User: A lone tyrosine is the only aromatic residue in this site. What protein does it belong to, and what surrounds it?

Advisor: It belongs to a Halolamina protein containing a type IV Mrr restriction endonuclease domain. The site combines helical surface, rich in alanine, leucine and serine, with loops bearing a proline and acidic residues. All structures and binding outcomes here come from computation, not measurement.

User: The target sequence is: MKTNINGRFAHLDPDEFTRLVAQTWRAYGWEVVDAAPAECPDGIGDVTAPIDDGSALLVRSARPRVVLTVPGESQLSAATLLAVLSEVETPSDLLVAAAAGYETGALSVADAYGVELVEPSAIQRLRESTTAGKRPEA

The starting binder, a nanobody numbered sequentially along its chain, is: EVQLQESGGGLVQAGGSLRLSCAASGSTFSIAVSGWYRQAPGKQREVVAVISSKLLIFYVDSVKGRFTISRDNAKNTVYLQMNSLKPEDTAVYYCNVVLKPNIWRNEWGKGTLVTVSS

Co-folded model of the target and the binder:
């Protein structure tokens, strides 16, 4: 009997969720900082604008990536993801981590536009064990 | 507060056409994304088509080439032209909008039934 992994993080307040996401990448050796829109890669605009209490985390590497955190108890919808994508010219530089997971339509939009969605179950696996987890993409 | 008024549903024979409309009214706002979802009996609600203010468009594969989404910003209205309708398109169709300013919010219509008979 397993808890509902897709909703596991939905009760965290926004700062707790953002910190948890940042720590997930940091645990595998990545440098991660909070980023204002001006600090993001050129193809990434203000991706937090459509997201209540969302944050942008810059993962520093040879190819920098932005992780958009989406806190709260609601699954990310197709329409809201399309609003985020309207701020993005380079979807391959963006990852989205939603605390409550994703509506099926959001998964389809992400596939169509080439943006990566990080499932709550993937975050949980990476945090539970270094022997079981894969390094998150940066 | 924003109110959504849907119209255009009904009963149609397979191969026919319908045009759904959803007009948004209320307080000062702008529509960042608008679109249509549908829910058939016993199934989860699924996205049909969405369009952003910057003209990004997504259609679910099952309707590509048959349905066309468009928007009229002057009237705050989104349309779904549904051609070559099939019985499997039978569902309640819901309008959805993502609004700005200040706080980005999702608003939903009450739904309009589309029934496609064979």
């Amino acid at each position: 009997m397993k808890t509902n992994i897709n909703g596991r993080f939905a009760h965290l307040d926004p700062d707790e969720f953002t910190r948890l996401v940042a720590q997930t990448w940091r645990a595998y050796g990545w440098e991660v900082v909070d980023a204002a829109p001006a600090e993001c890669p050129d193809g990434i605009g203000d991706v937090t604008a459509p997201i209540d209490d969302g944050s942008a985390l810059l993962v520093r590497s040879a190819r920098p990536r932005v992780v958009l955190t989406v806190p709260g108890e609601s699954q990310l919808s197709a329409a809201t993801l399309l609003a985020v994508l309207s701020e993005v010219e380079t979807p391959s530089d963006l990852l989205v981590a939603a605390a409550a997971g994703y509506e099926t339509g959001a998964l389809s939009v992400a596939d169509a536009y080439g943006v990566e969605l990080v499932e709550p179950s993937a975050i949980q696996r990476l945090r539970e064990s270094t022997t079981a987890g894969k390094r998150p993409e940066a | 507060e924003v109110q959504l008024q849907e119209s255009g549903g009904g009963l149609v024979q397979a191969g026919g056409s319908l045009r759904l409309s959803c007009a948004a009214s209320g307080s000062t706002f702008s529509i960042a994304v608008s679109g249509w979802y549908r829910q058939a009996p016993g199934k989860q609600r699924e996205v049909v088509a969405v369009i952003s203010s910057k003209l990004l468009i997504f259609y679910v594969d099952s309707v590509k080439g048959r349905f066309t989404i468009s928007r009229d910003n002057a009237k705050n209205t989104v349309y779904l032209q549904m051609n070559s309708l099939k019985p499997e398109d039978t569902a309640v169709y819901y309008c959805n909008v993502v609004l700005k300013p200040n706080i980005w919010r999702n608003e939903w219509g009450k739904g309009t039934l589309v029934t496609v008979s064979s």

In the binder's CDR2, S52 packs against target L82 and hydrogen-bonds to target S86, while the backbone of I57 bonds to that tyrosine, Y113. Do S52D and I57L tighten or loosen the modelled complex?

Advisor: They loosen it greatly, leaving no reliable pose. Aspartate may be hard to bury beside a leucine, though either replacement could be responsible. The starting design remains the running best.

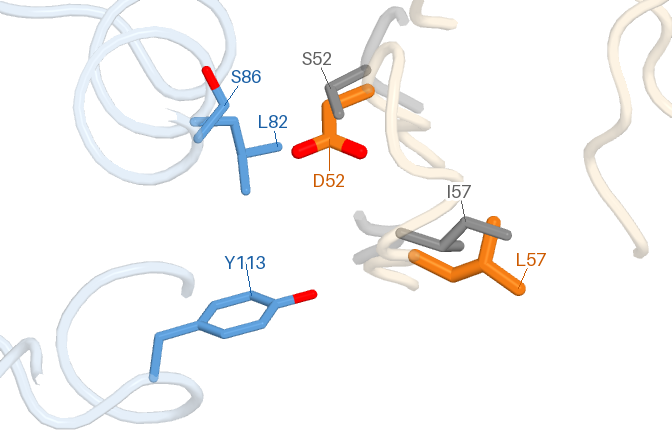
S52D and I57L near target L82, S86 and Y113, with old side chains gray, new ones orange and target residues blue. In every panel, a dashed line is a polar contact in that particular model; a bond that most other predictions lack is treated as absent in the text.

User: Binder F58 lies against target S108, V109 and A112. Could F58L, together with I57Q, give a tighter hold?

Advisor: No, the predicted hold is far looser, with no dependable placement. Leucine may cover that helical surface less well than a broad aromatic ring.

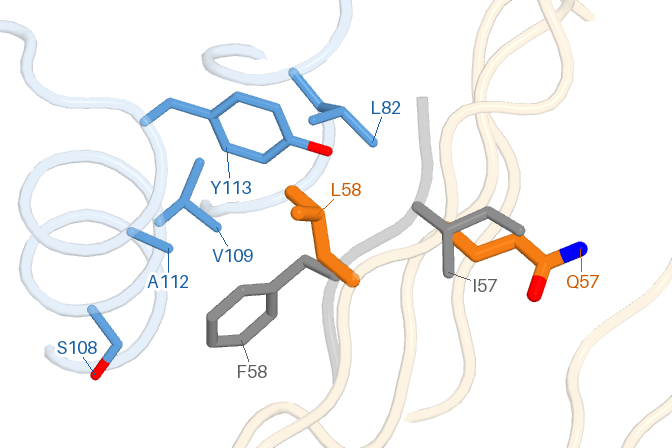
F58L and I57Q overlaid on the earlier pose, near target S108, V109, A112 and Y113.

User: Imagine changing those same positions with I57L and F58L. How would affinity compare?

Advisor: Predicted affinity is far lower, and the pose is again uncertain. Keeping position 57 hydrophobic does not rescue F58L. That suggests the ring matters, although I57L also appears in two weak variants.

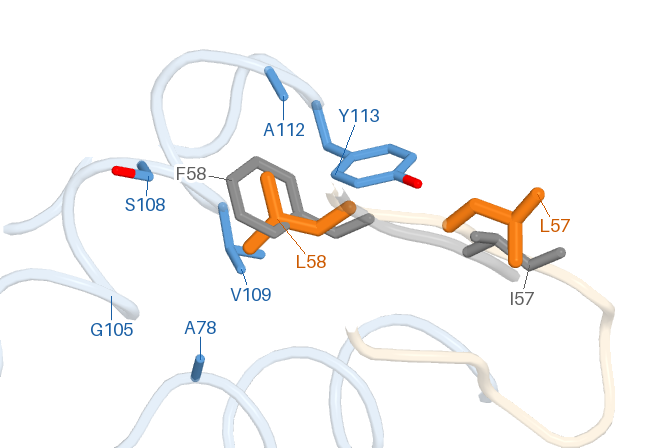
F58L and I57L near target S108, V109, A112 and Y113.

User: Binder K54 touches target S86 and bonds to its backbone, while P101 in CDR3 has no steady contact. Do K54R and P101G tighten or loosen the complex?

Advisor: They tighten it in the model, and this variant becomes the running best. R54 touches target S86 and E89 and bonds to the backbone of V88, while G101 makes no steady contact. Binder K100 gains a salt bridge to target E87, and F58 reaches target A78 and G105, although binder V33, Y37 and V47 lose contacts around target A78 and A79. Arginine's reach or a more flexible CDR3 could explain the gain.

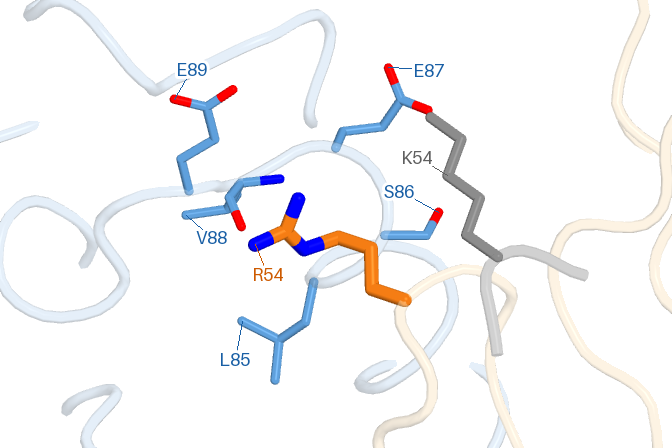
K54R beside target S86, V88 and E89.

User: In CDR1, A32 grazes target S86, and V33 packs on target L82 and A83. In CDR3, W104 covers target A49, P50, A83 and E87. Could A32G, V33A and W104S give a tighter hold?

Advisor: Yes, the predicted hold is tighter, and all three are carried forward. G32 grazes target A83 and S86, A33 keeps A83, and S104 only brushes D52. The pose shifts: binder Y37 and V47 regain target A79 and A78 respectively, while F58 gives up its recent gains. Less bulk may let the binder settle better.

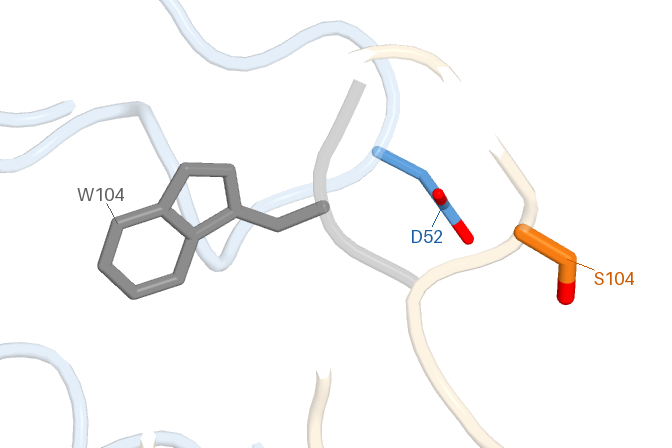
W104S near target D52, with the old binder overlaid on the new pose.

User: Binder R54 now bonds to the backbone of target S86. Binder G101 and R105 bond to the backbone of target A49, and R105 also lies along P50, I51 and D52, with a backbone bond to D52. Imagine R54K, G101R and R105Y. How would affinity compare?

Advisor: It is predicted to be lower. K54 preserves the S86 contacts, but R101 hardly reaches A49 and Y105 has no steady contact. Binder V98 and K100 also lose packing, despite gains by F58 and S104. A weakened grip on the target loop is the likely cause.

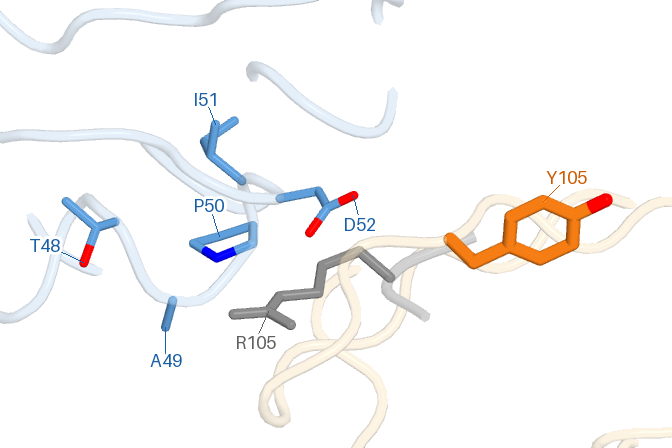
R105Y beside the target loop from T48 to D52.

User: Binder L56 nestles against target L82, L85 and Y113, near where binder S52 meets L82 and S86. Do S52R and L56I tighten or loosen the complex?

Advisor: The modelled complex is much looser, with no trustworthy pose. Arginine probably crowds the serine's space, and isoleucine, branching nearer the backbone, may fit the hydrophobic patch poorly.

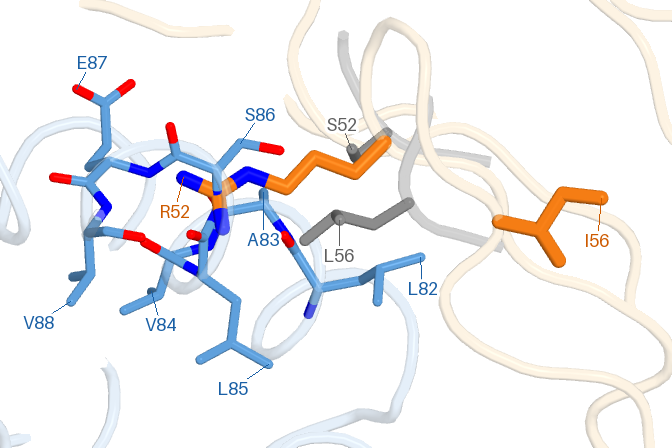
S52R and L56I overlaid on the earlier pose, near target L82, L85 and S86.

User: Binder N102 has no steady contact, and I103 only skims target D52. Could N102G and I103P give a tighter hold?

Advisor: Yes, the model gives a tighter hold, making this the running best. G102 and P103 touch no more than their predecessors, so their contacts do not explain it. Glycine and proline may favor a turn that positions the rest of CDR3.

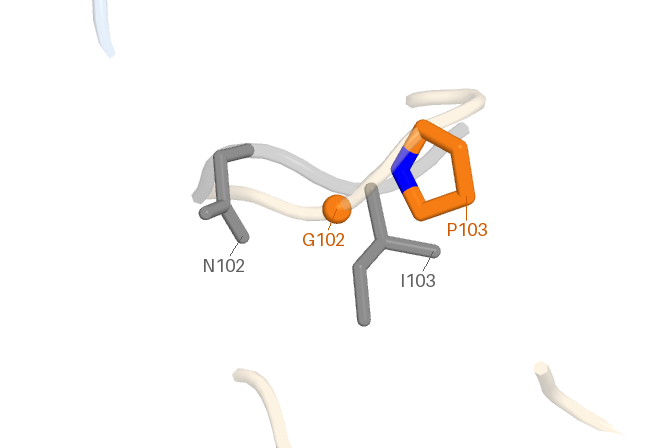
I103P and N102G, with no target residue near enough to draw.

User: Binder R105 now has a salt bridge to target D52 among its loop contacts, and binder S52 still meets target L82 and S86. Imagine S52L with R105Y. How would affinity compare?

Advisor: Expected affinity is far lower, and no pose is convincing. Tyrosine cannot form that salt bridge, and leucine, like aspartate and arginine, may be too large for binder position 52.

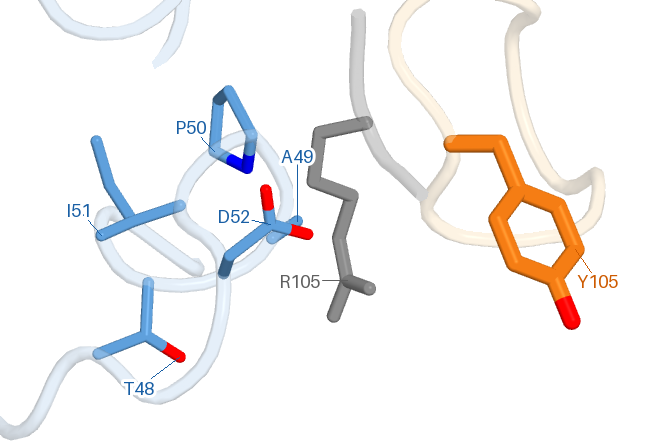
R105Y overlaid on the earlier pose, beside target A49, P50, I51 and D52.

User: Binder K100 touches target A49 and pairs with E87, while I57 keeps its backbone bond to target Y113. Do I57Y and K100M tighten or loosen the complex?

Advisor: Neither; the modelled strength is about the same, so the running best stands. Y57 retains the bond, which needs no particular side chain. M100 packs against target A49, P50 and E87, perhaps compensating for the lost salt bridge.

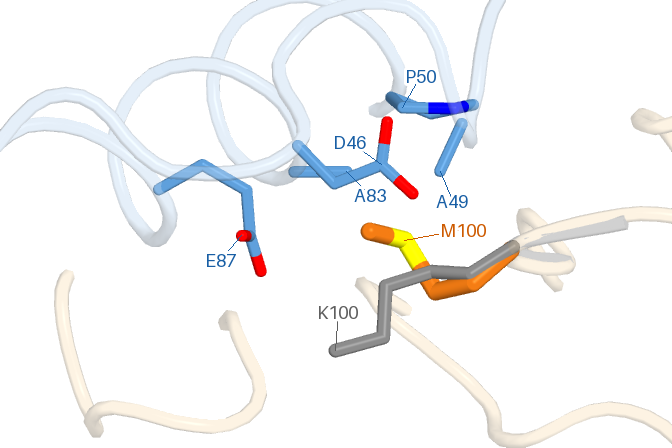
K100M near target A49, P50 and E87.

User: Binder V50 rests on target A79 and L82. Could V50R, with I57G next to target Y113, give a tighter hold?

Advisor: No, the computed hold is far looser and the placement unreliable. Arginine brings bulk and charge to a nonpolar contact, and glycine may let the strand beside Y113 move too freely.

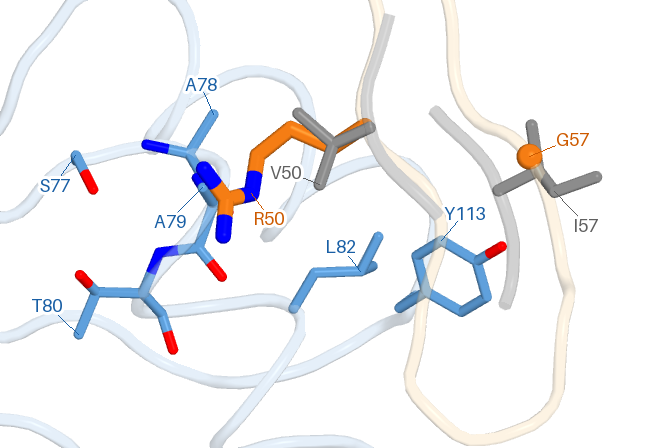
V50R and I57G overlaid on the earlier pose, near target A79, L82 and Y113.

User: Binder R54 now just packs on target S86, and G101 shares a backbone bond with target A49. Imagine R54S and G101L. How would affinity compare?

Advisor: Predicted affinity is comparable, and neither replacement is kept. S54 still touches S86, L101 only grazes A49, and binder S52 loses its bond to S86. Both lost bonds therefore seem dispensable here, as does the arginine at 54.

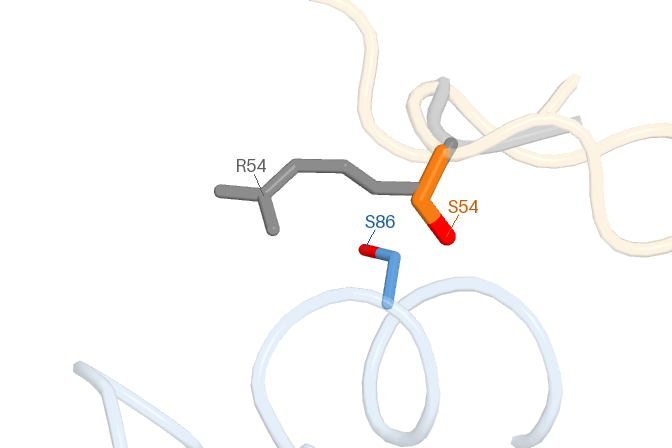
R54S beside target S86.

User: Binder A33 sits on target A83, and binder I51 brushes target L82. Do A33W and I51F tighten or loosen the complex?

Advisor: They loosen it sharply in the model, which finds no credible pose. Tryptophan probably cannot fit against the helix, and phenylalanine may disturb the nanobody's own packing.

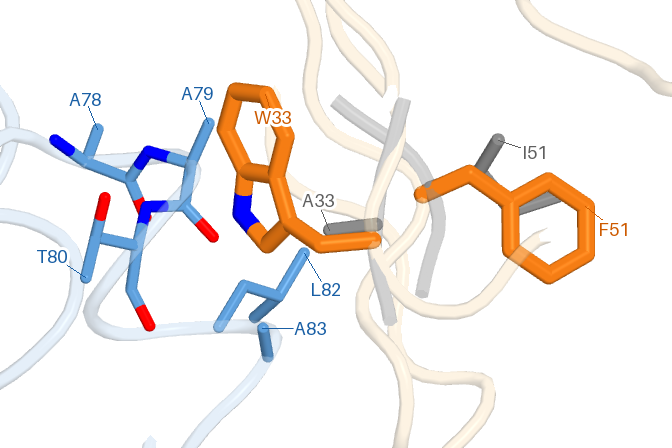
A33W and I51F overlaid on the earlier pose, near target A79, L82 and A83.

User: Binder L99 lightly touches target A49 and P50. Could L99F give a tighter hold when combined with A33I, opposite target A83, and R105E, at the salt bridge to target D52?

Advisor: No, a far looser hold is predicted, without a settled pose. Glutamate would likely repel D52, and the two larger side chains may add crowding.

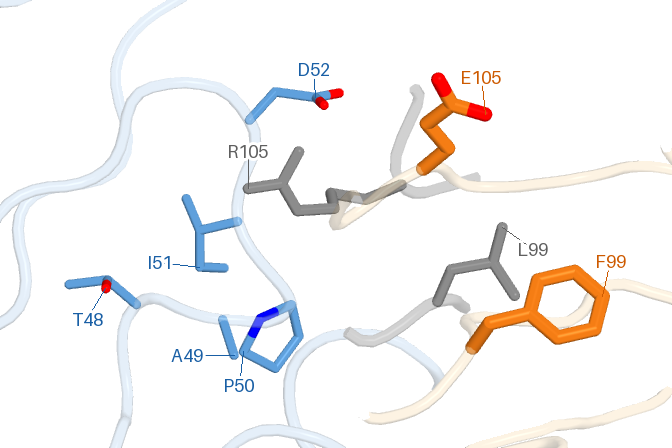
R105E and L99F overlaid on the earlier pose, beside target A49, P50 and D52.

User: Binder N96 hardly touches target A79, and K100 still meets target A49 and E87. Imagine N96I and K100R. How would affinity compare?

Advisor: It is roughly unchanged in the prediction, so the running best stays. I96 packs on A79, and R100 preserves lysine's contacts. Binder Y37 gains a hydrogen bond to target E103, and R54 a backbone bond to target S86, yet these additions bring no clear benefit.

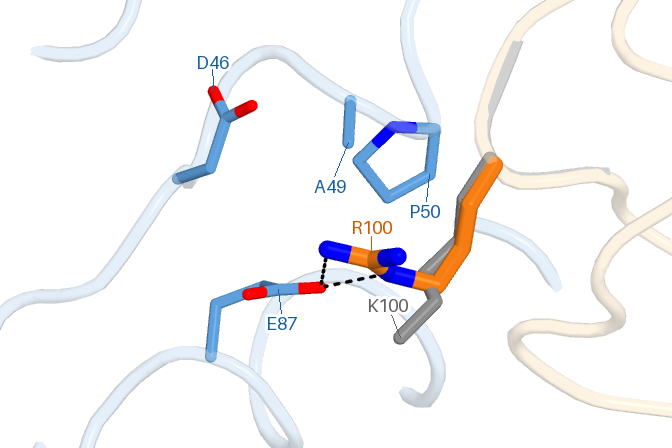
K100R near target A49, P50 and E87.

User: Binder V98 fits among target P50, A79, T80 and A83, and L56 against target L82, L85 and Y113. Do L56V and V98F tighten or loosen the complex?

Advisor: They loosen the modelled complex severely, and the pose becomes uncertain. Phenylalanine may overfill the space between loop and helix, while valine may fall short of leucine's patch.

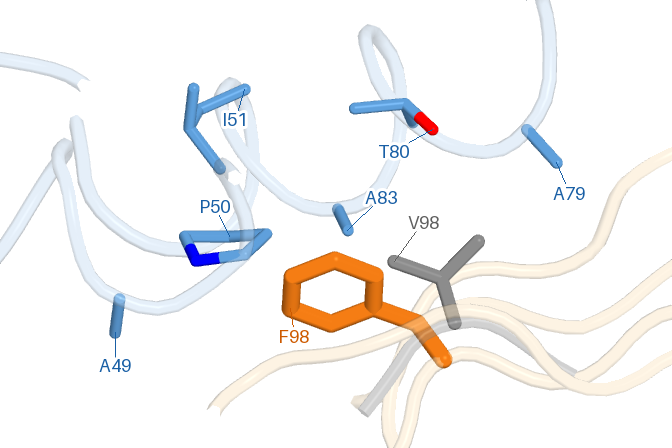
V98F overlaid on the earlier pose, among target P50, A79, T80 and A83.

User: Which design is best overall?

Advisor: The one carrying A32G, V33A, K54R, P101G, N102G, I103P and W104S. It is predicted to bind far better than the start, with a confidently modelled interface.

Its sequence is: EVQLQESGGGLVQAGGSLRLSCAASGSTFSIGASGWYRQAPGKQREVVAVISSRLLIFYVDSVKGRFTISRDNAKNTVYLQMNSLKPEDTAVYYCNVVLKGGPSRNEWGKGTLVTVSS

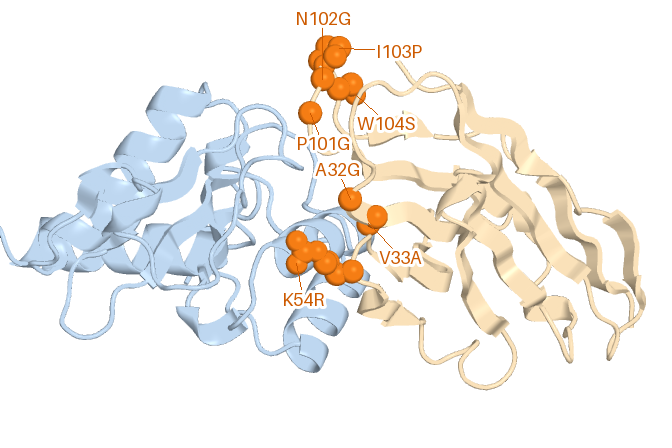
The whole final complex, with the target pale blue, the binder pale orange and side chains that differ from the start as orange spheres.

User: What does this target want from a binder?

Advisor: The predictions favor a close fit along the target helix from A78 to S86: small side chains at binder 33 and 52, valines at 50 and 98, and framework Y37 and V47 against target A78 and A79. They favor binder L56 on target L82, L85 and Y113, a backbone bond from binder 57 to Y113, and aromatic F58 on target S108 and V109. In CDR3, they favor a glycine-rich turn with P103 and a small S104, and R105 along the target loop from A49 to D52. Binder positions 54, 100 and 101 appear more tolerant.

The predictions argue against bulk at binder 33, 50, 52 and 98, beta-branched residues at 56, and giving up F58 or R105. Every variant combines replacements, so these preferences for individual positions remain inferences.